# Substitutions in a nanobody directed at CheW

An isoleucine on a β-strand, with arginines nearby, marks the target site on *Oceanobacillus* chemotaxis protein CheW. All structures and outcomes described here are computed, not measured.

Target sequence: MEESRKYILFSLNGQAYAVDAQYVISIERLQQITEVPQTKEFIRGVTEIRDETTAIIDLRIALSLMSTENTNDTRILVVTLEGMQIGLIVDAVTEVLDINSNNIEDAPSIISGVQATYLEGVAKVNEQLILLLDIAKTLDMEDKEGIKEVLQ

Starting nanobody: QVQLQESGGGLVQPGGSLRLSCAASGGTFSDDLMSWVRQAPGEGREWVSSIFLDDGLPFYADSVKGRFTIARDNVKNTLYLLMDSLKSDDTAVYYCAKGGGLPNLKGPDHWGQGTQVTVSS

In silico complex, binder last:
């Protein structure tokens, strides 16, 4: 019996992405961010979310996308990664969908300008291609250590 | 101090409609995500729908898309669930909840007492 899991769909620069909903603990509006000097560009800084210091990561920058424009639709997806609370800036959160594992395929090496190494896979829903993001794969060990230092 | 109170449940025939209400008090609600969650007898809780209170952006579980509508009235601090084309599988206690970003992972911070919906011929 194939398993279906819930995914949160979001957009980055017009492309549909999704993340397994079990890793997202809240969805917040963009807030004031306290910048931290001497960090990589995609680490925007810190803010307090639900009484936890949260490192704020711009996914558009982390995935080397062209635009980082913020709008009224901009949201922060708050996830837990290796004991760290991390907020991911996305262009919009659009839907919650059940995606069956049968409909998840391996990604090509590069798809829509994004390296397949950052992806859990791809799914097609109603002729729409959805890039299933694996947050742990988008951050290398140096990045994770940098985030830990920011949260201390 | 947040208090959530559901109402509007009842007995309805298959294909019928109901409107659930959740009155909210004792907190700041305009910046939050609010949800409807249901629990059928002998089962775990199932996320139904959520809405951002500030802009009214709604989200629905696949099982209810096209049949249920979530809405809010920020003046009355009231959350609604308009349920159409009801099926026996919709029989459950329906809870209003505040907080969280998603069904089932961290859960909402606050829950109502629930209102019973029974779909039976």
């Amino acid at each position: 019996m194939e398993e279906s899991r819930k995914y949160i769909l979001f957009s980055l620069n017009g492309q549909a992405y999704a993340v397994d909903a079990q890793y997202v603990i809240s969805i917040e509006r963009l807030q004031q961010i306290t910048e931290v000097p001497q960090t990589k560009e995609f680490i925007r800084g810190v803010t307090e979310i639900r009484d936890e210091t949260t490192a704020i990561i711009d996914l558009r920058i982390a995935l080397s996308l062209m635009s980082t424009e913020n709008t009224n639709d901009t949201r922060i997806l708050v996830v837990t990664l290796e004991g760290m609370q991390i907020g991911l800036i996305v262009d919009a959160v659009t839907e919650v969908l059940d995606i069956n594992s049968n409909n998840i395929e391996d990604a090509p090496s590069i798809i829509s300008g994004v390296q397949a190494t950052y992806l859990e896979g791809v799914a097609k829903v109603n002729e729409q291609l959805i890039l299933l993001l694996d947050i742990a794969k988008t951050l290398d060990m140096e990045d994770k250590e940098g985030i830990k230092e920011v949260l201390q | 101090q947040v208090q959530l109170q559901e109402s509007g449940g009842g007995l309805v025939q298959p294909g019928g409609s109901l409107r659930l209400s959740c009155a909210a008090s004792g907190g700041t609600f305009s910046d939050d995500l609010m949800s409807w969650v249901r629990q059928a007898p002998g089962e775990g809780r199932e996320w139904v729908s959520s809405i951002f209170l500030d802009d009214g952006l709604p989200f629905y579980a696949d099982s209810v898309k096209g049949r249920f509508t979530i809405a809010r009235d920020n003046v009355k601090n009231t959350l609604y669930l308009l349920m159409d084309s009801l099926k026996s599988d919709d029989t459950a206690v329906y809870y209003c909840a505040k907080g969280g970003g998603l069904p089932n992972l961290k859960g909402p911070d606050h829950w109502g007492q629930g209102t019973q919906v029974t779909v039976s011929s």

Numbering is sequential along each chain. That isoleucine, CheW Ile27, initially meets nanobody Phe52, while nanobody aspartates pair with CheW Arg29, Arg50 and Arg75. Each step modifies the current lead, the best nanobody so far.

## Step 1: G101Y, P103D

In CDR3, Gly101 shares a backbone hydrogen bond with CheW Ile25, and Pro103 rests against CheW Lys6. Predicted affinity falls sharply, and the starting design stays. The variant cannot be placed reliably, so neither substitution can be singled out.

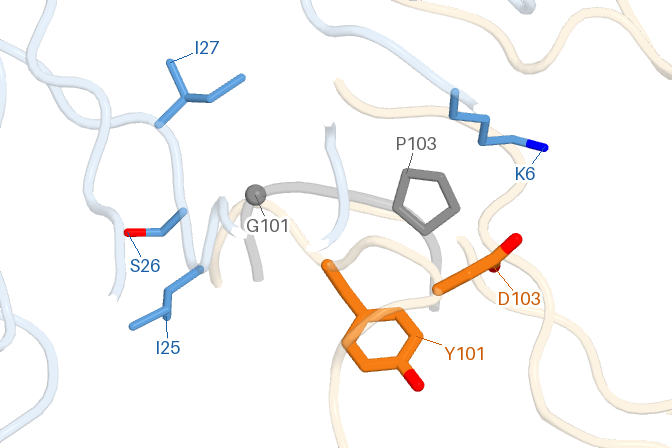
G101Y and P103D (old side chains gray, new orange) near CheW Lys6 and Ile25 (blue). These views use one predicted model apiece and draw its polar contacts as dashes; the text goes by what most predictions agree on, which may be fewer bonds.

## Step 2: D55E, L102F, K106A

Asp55 in CDR2 pairs with CheW Arg75; in CDR3, Leu102 grazes CheW Ile8 and Ala21, while Lys106 lacks a steady partner. The calculation disfavors this set, which is dropped. No dependable binding geometry emerges to explain why.

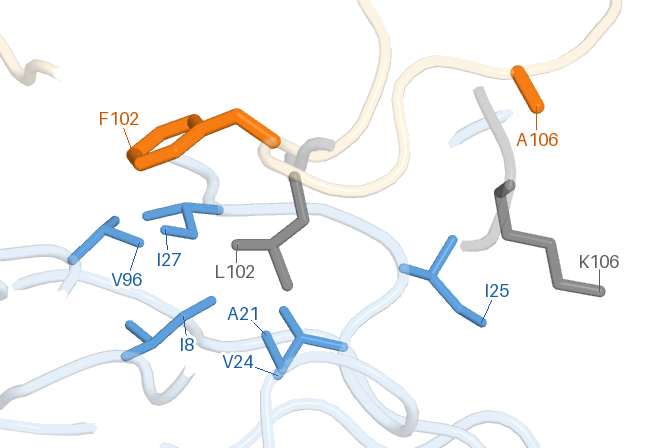
L102F and K106A near CheW Ile8, Ala21 and Val24.

## Step 3: F52L, L105S

Phe52 in CDR2 lies against CheW Ile27; Leu105 in CDR3 has no persistent contact. The pair is predicted to impair binding severely and is discarded. Placement is uncertain, but leucine may cover the isoleucine less well than a flat ring.

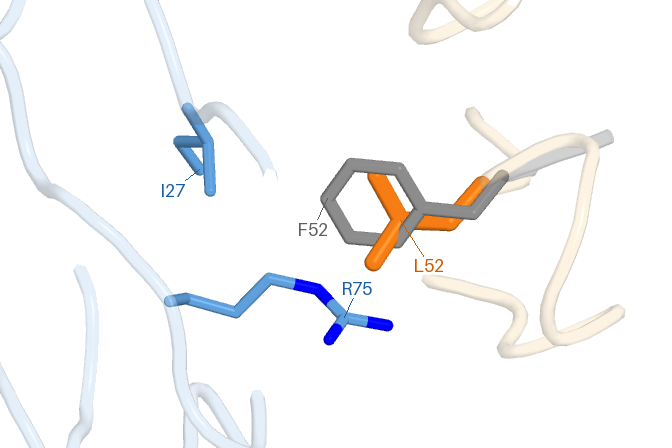
F52L, overlaid on the earlier pose, near CheW Ile27 and Arg75.

## Step 4: F52Y, G100S

Phe52, on CheW Ile27, gains a hydroxyl, as does CDR3 Gly100, which skims CheW Ile25, Ser26 and Arg50. The variant is far inferior by the score and is dropped. Its orientation is unresolved; either polar group might be costly to bury.

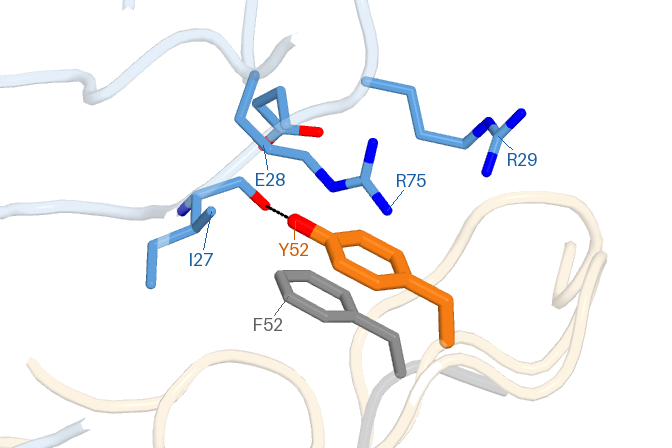
F52Y near CheW Ile27, Glu28 and Arg29.

## Step 5: F52Y, D54T, L102I

Phe52 contacts CheW Ile27, CDR2 Asp54 pairs with CheW Arg29, and Leu102 brushes CheW Ile8 and Ala21. These substitutions are predicted to destabilize the complex greatly, so the current lead stands. Without a trustworthy model, the lost charge and recurring tyrosine are only suspects.

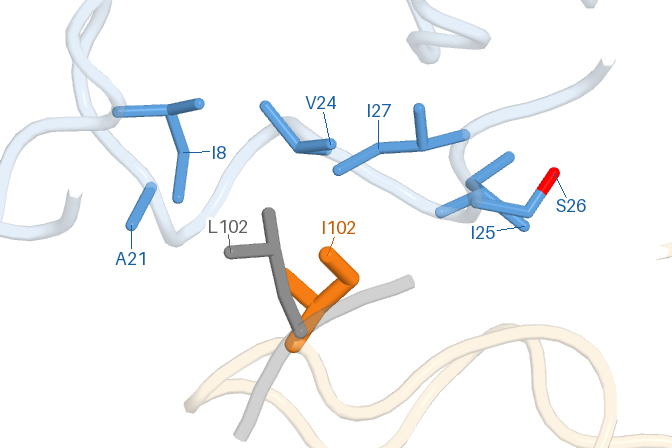
L102I near CheW Ile8, Ala21 and Ile27.

## Step 6: S30G, P103I, P108L

Pro103 touches CheW Lys6, whereas Ser30 (CDR1) and Pro108 (CDR3) have no steady partners. Predicted affinity rises, and all three substitutions carry forward. Ile103 reaches CheW Lys6, Ala21 and Val96, and a backbone bond from Gly100 to CheW Ile27 replaces that from Gly101 to CheW Ile25. Broader nonpolar packing or a resettled loop may be responsible.

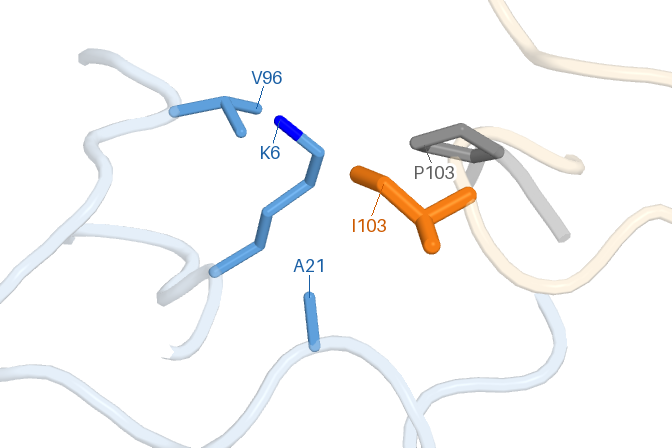
P103I with CheW Lys6, Ala21 and Val96.

## Step 7: G100D, G107N

Gly100 now bonds to the CheW Ile27 backbone, and CDR3 Gly107 skims CheW Ile25, Ser26 and Arg50. The calculation strongly disfavors the pair, which is not kept. Asp100 contacts CheW Ser26 and forms a salt bridge with CheW Arg50; Asn107 only grazes CheW Ile25. The new bridge apparently cannot offset the lost backbone bond or glycine flexibility.

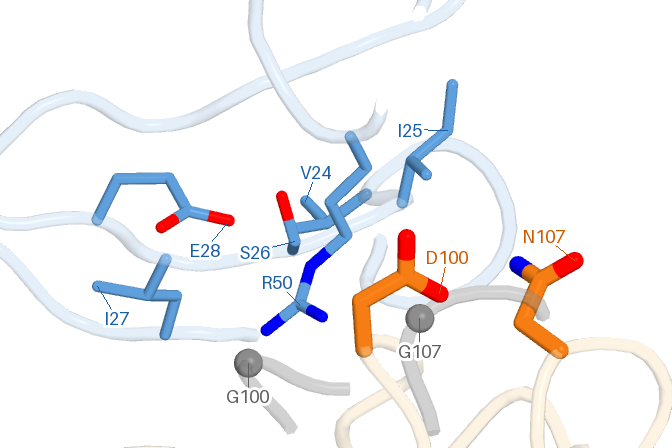
G100D and G107N near CheW Ile25, Ser26 and Arg50.

## Step 8: D31N, I103P

Asp31 in CDR1 forms a salt bridge with CheW Arg29, and Ile103 contacts CheW Lys6, Ala21 and Val96. The variant is inferior by the score and is set aside. Pro103 keeps those partners, but Asn31 scarcely reaches the arginine and Gly100 loses its backbone bond. Either loss could matter.

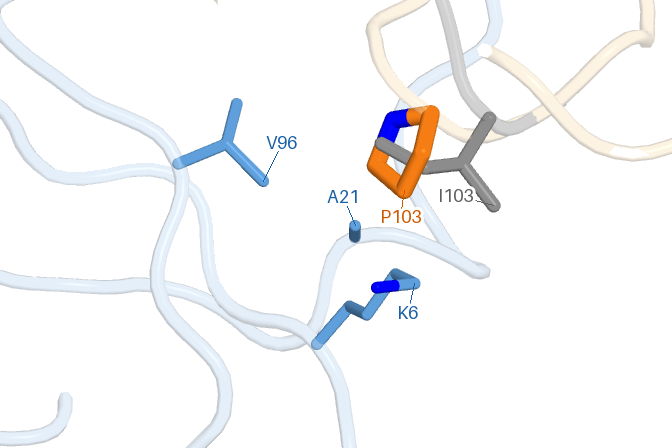
I103P with CheW Lys6, Ala21 and Val96.

## Step 9: L33M, N104M

Leu33 in CDR1 grazes CheW Ile27; Asn104 in CDR3 bonds to the CheW Gln22 backbone and touches CheW Ile25. The pair is predicted to improve binding and joins the current lead. Met33 settles against CheW Ile27 and Met104 lies along CheW Gln22 through Ile25, although Ile103 leaves CheW Val96. Flexible, nonpolar methionines plausibly follow this surface better.

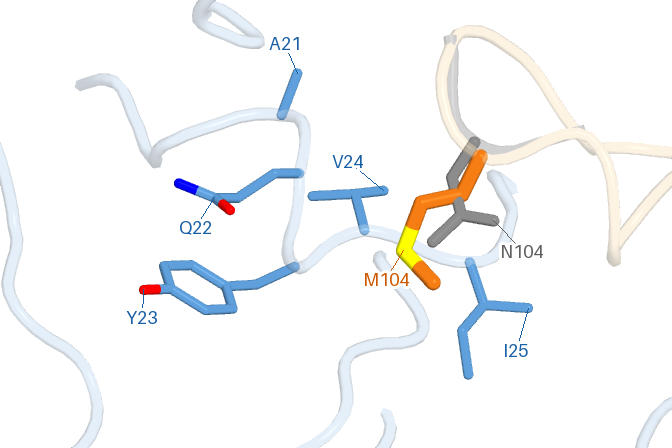
N104M alongside CheW Ala21 through Ile25.

## Step 10: D54R, G100R

Asp54 pairs with CheW Arg29, and Gly100 holds the CheW Ile27 backbone. Predicted affinity falls steeply, leaving the current lead unchanged. No reliable arrangement is found; repulsion from the target's arginines and crowding are both plausible.

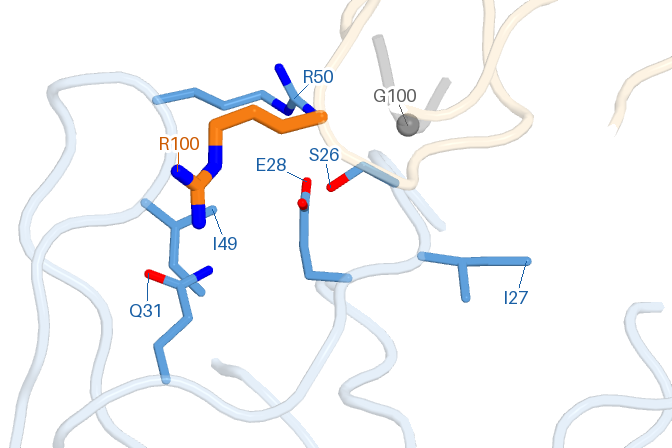
G100R, overlaid on the earlier pose, near CheW Ile27 and Arg50.

## Step 11: P58T, L102G

Pro58 in CDR2 lacks a steady contact, while Leu102 now rests on CheW Ile27. The substitutions are predicted to stabilize the complex, and both are retained. Neither new residue engages the target steadily. Phe52 and Asp54 gain packing against CheW Arg29, Ile103 trades CheW Lys6 and Ala21 for Val96, and Met33 leaves CheW Ile27. The benefit seems indirect, perhaps from loops freer to settle.

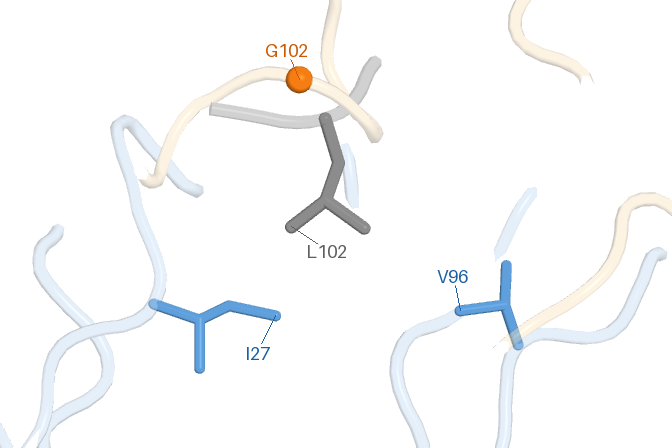
L102G near CheW Ile27 and Val96.

## Step 12: F59E, K106D

Phe59 in CDR2 covers CheW Val93 through Val96, and Lys106 now bonds to the backbone of CheW Gln22 and Val24. This pair is predicted to impair binding greatly and is dropped. The geometry is uncertain, but Glu59 would probably face CheW Glu95, and aspartate cannot replace lysine as a hydrogen-bond donor.

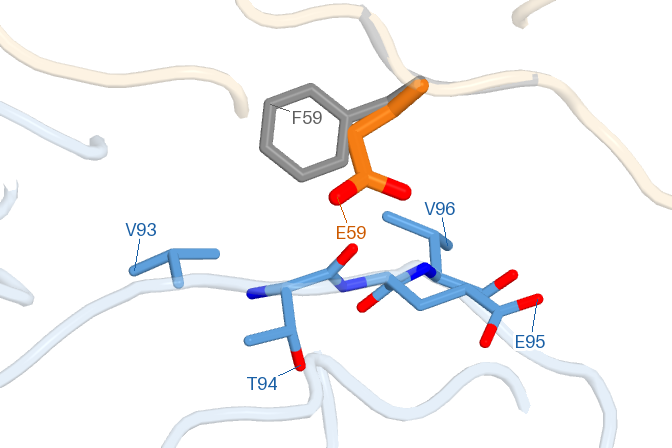
F59E, overlaid on the earlier pose, beside CheW Val93 through Val96.

## Step 13: F52W, G100D

Phe52 contacts CheW Ile27 and Arg29, and Gly100 bonds to that isoleucine's backbone. Far inferior by the score, the variant is discarded. Trp52 additionally reaches CheW Glu28, Asp100 makes a backbone hydrogen bond to CheW Arg50, and Gly101 takes over the bond to CheW Ile27. Ile103 changes partners and Met104 loses CheW Val24 and Ser26, suggesting a costly CDR3 shift.

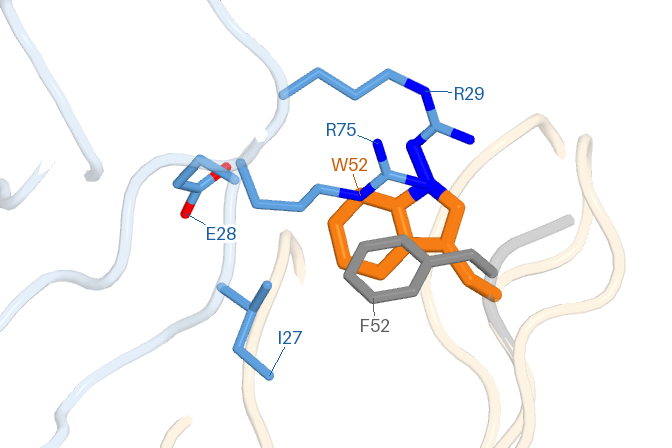
F52W with CheW Ile27, Glu28 and Arg29.

## Step 14: D31S, G100Y

Asp31 by now has no steady partner; Gly100 pairs with the CheW Ile27 backbone. Predicted affinity falls, and the current lead stays. Tyr100 leans on CheW Arg50 instead, while Phe52 and Asp54 lose CheW Arg29. The bulky ring may displace the nanobody.

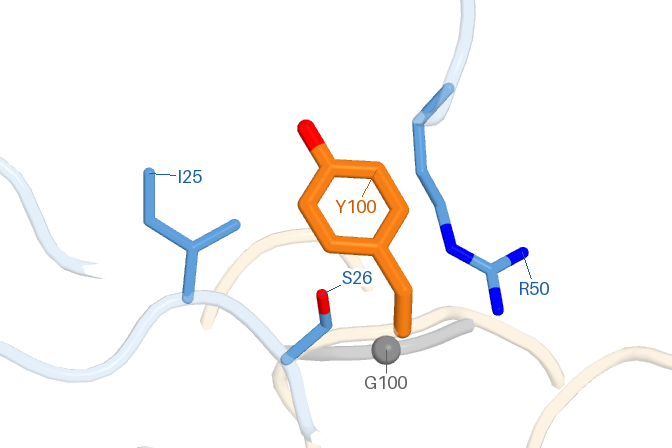
G100Y near CheW Ile25, Ser26 and Arg50, with the earlier nanobody overlaid on the new pose.

## Step 15: D31N, D54L

Asp31 is unengaged, whereas Asp54 both packs and pairs with CheW Arg29. The substitutions are predicted to destabilize the complex markedly and are not kept. Leu54 still touches the arginine, and Asn31 gains no partner, suggesting that packing cannot replace the salt bridge.

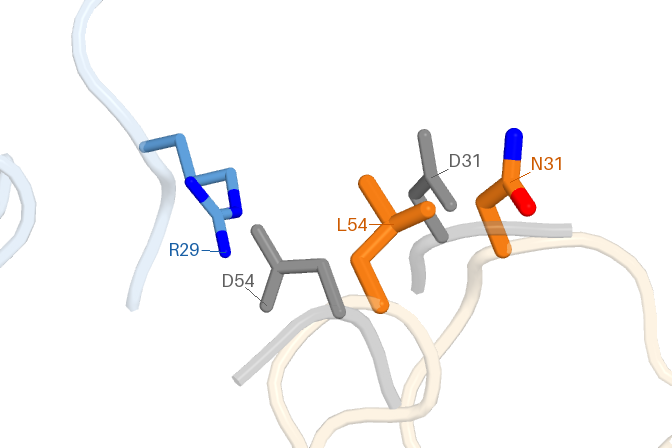
D54L and D31N with CheW Arg29.

## Step 16: G100Y, M104E, K106F

Gly100 bonds to CheW Ile27, Met104 contacts CheW Ala21, Val24 and Ser26, and Lys106 bonds to CheW Gln22 and Val24. The set is strongly disfavored by the calculation and dropped. Tyr100 meets CheW Ser26 and Arg50, Glu104 meets CheW Lys6 and Ala21, and Phe106 meets CheW Gln22. This packing probably fails to repay the lost bonds to the target backbone.

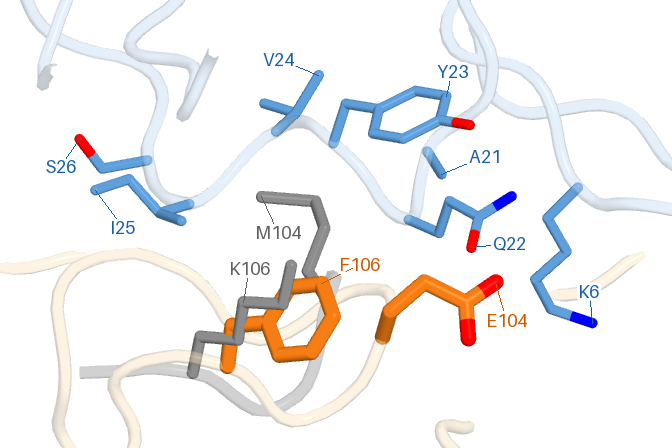
M104E and K106F near CheW Lys6, Ala21 and Gln22.

## Step 17: D31N, K106S

Asp31 has no lasting contact, while Lys106 reaches the backbone of CheW Gln22 and Val24. Predicted affinity falls substantially, so neither substitution is retained. Neither new residue engages the target, and Gly100 loses its backbone bond. Serine is probably too short to anchor the loop.

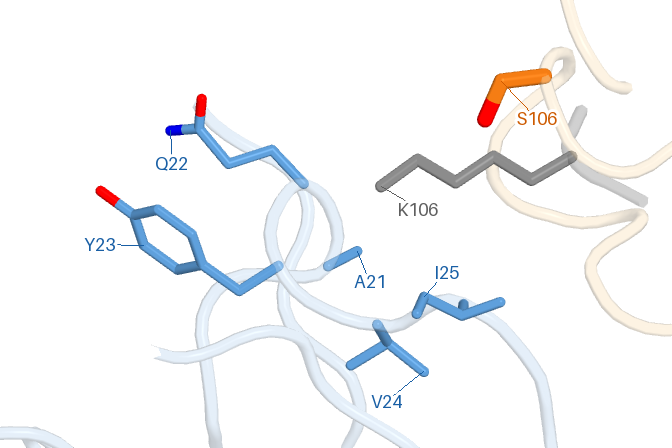
K106S near CheW Gln22 and Val24.

## Step 18: D31K, L57I, G100P

Asp31 is unpaired, CDR2 Leu57 brushes CheW Arg75 and Val93, and Gly100 bonds to CheW Ile27. The combination is predicted to impair binding severely and is discarded. Lys31 finds no partner, Ile57 grazes CheW Arg75, and Pro100 contacts CheW Ser26 and Arg50. Proline's rigidity and missing amide hydrogen may explain the lost backbone bond.

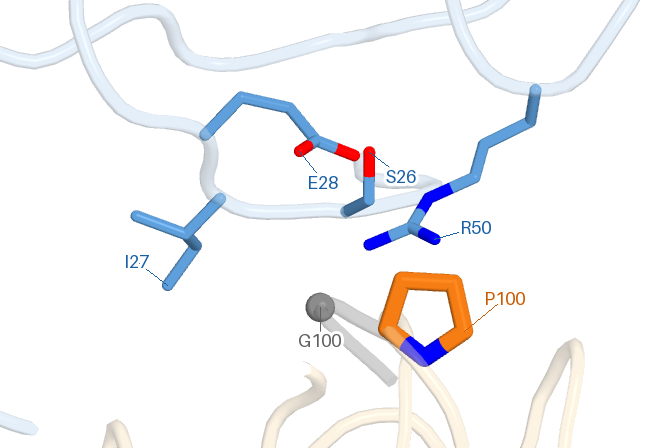
G100P near CheW Ser26, Ile27 and Arg50.

## The design with S30G, L33M, P58T, L102G, P103I, N104M and P108L

The best design comes from step 11. It is far superior to the start by the score, with a confidently predicted interface.

Final sequence: QVQLQESGGGLVQPGGSLRLSCAASGGTFGDDMMSWVRQAPGEGREWVSSIFLDDGLTFYADSVKGRFTIARDNVKNTLYLLMDSLKSDDTAVYYCAKGGGGIMLKGLDHWGQGTQVTVSS

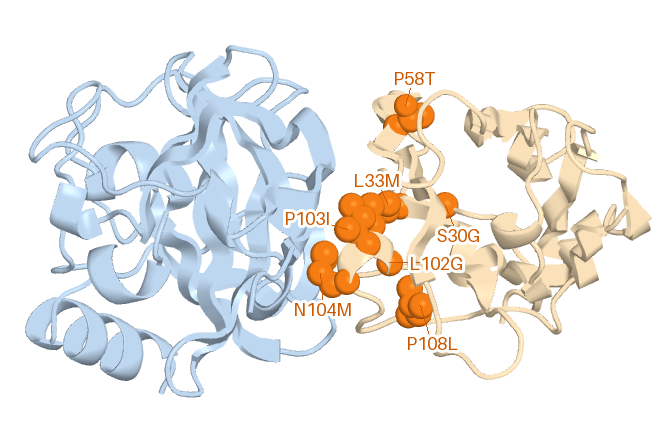
The final complex, with CheW pale blue, the nanobody pale orange and substituted side chains as orange spheres.

## What the predictions favor

The predictions favor aspartates at nanobody positions 32, 54 and 55, facing CheW Arg50, Arg29 and Arg75, respectively. Phe52 covers CheW Ile27 and Arg29, while nonpolar Trp47, Phe59 and Ile103 gather around CheW Val96. Framework Asp62 and Lys65, never varied, bond to the backbone of that same strand.

In CDR3, the favored pattern is glycine at 100 for backbone pairing with CheW Ile27, a flexible nonpolar chain at 104, and a long hydrogen-bond donor at 106. Position 102 appears to need no side chain.

The calculations argue against adding a side chain at 100, replacing Phe52 or Phe59, or removing the charge of Asp54 or Lys106, even when new contacts appear. Because every step combines substitutions, these preferences for single positions remain inferences.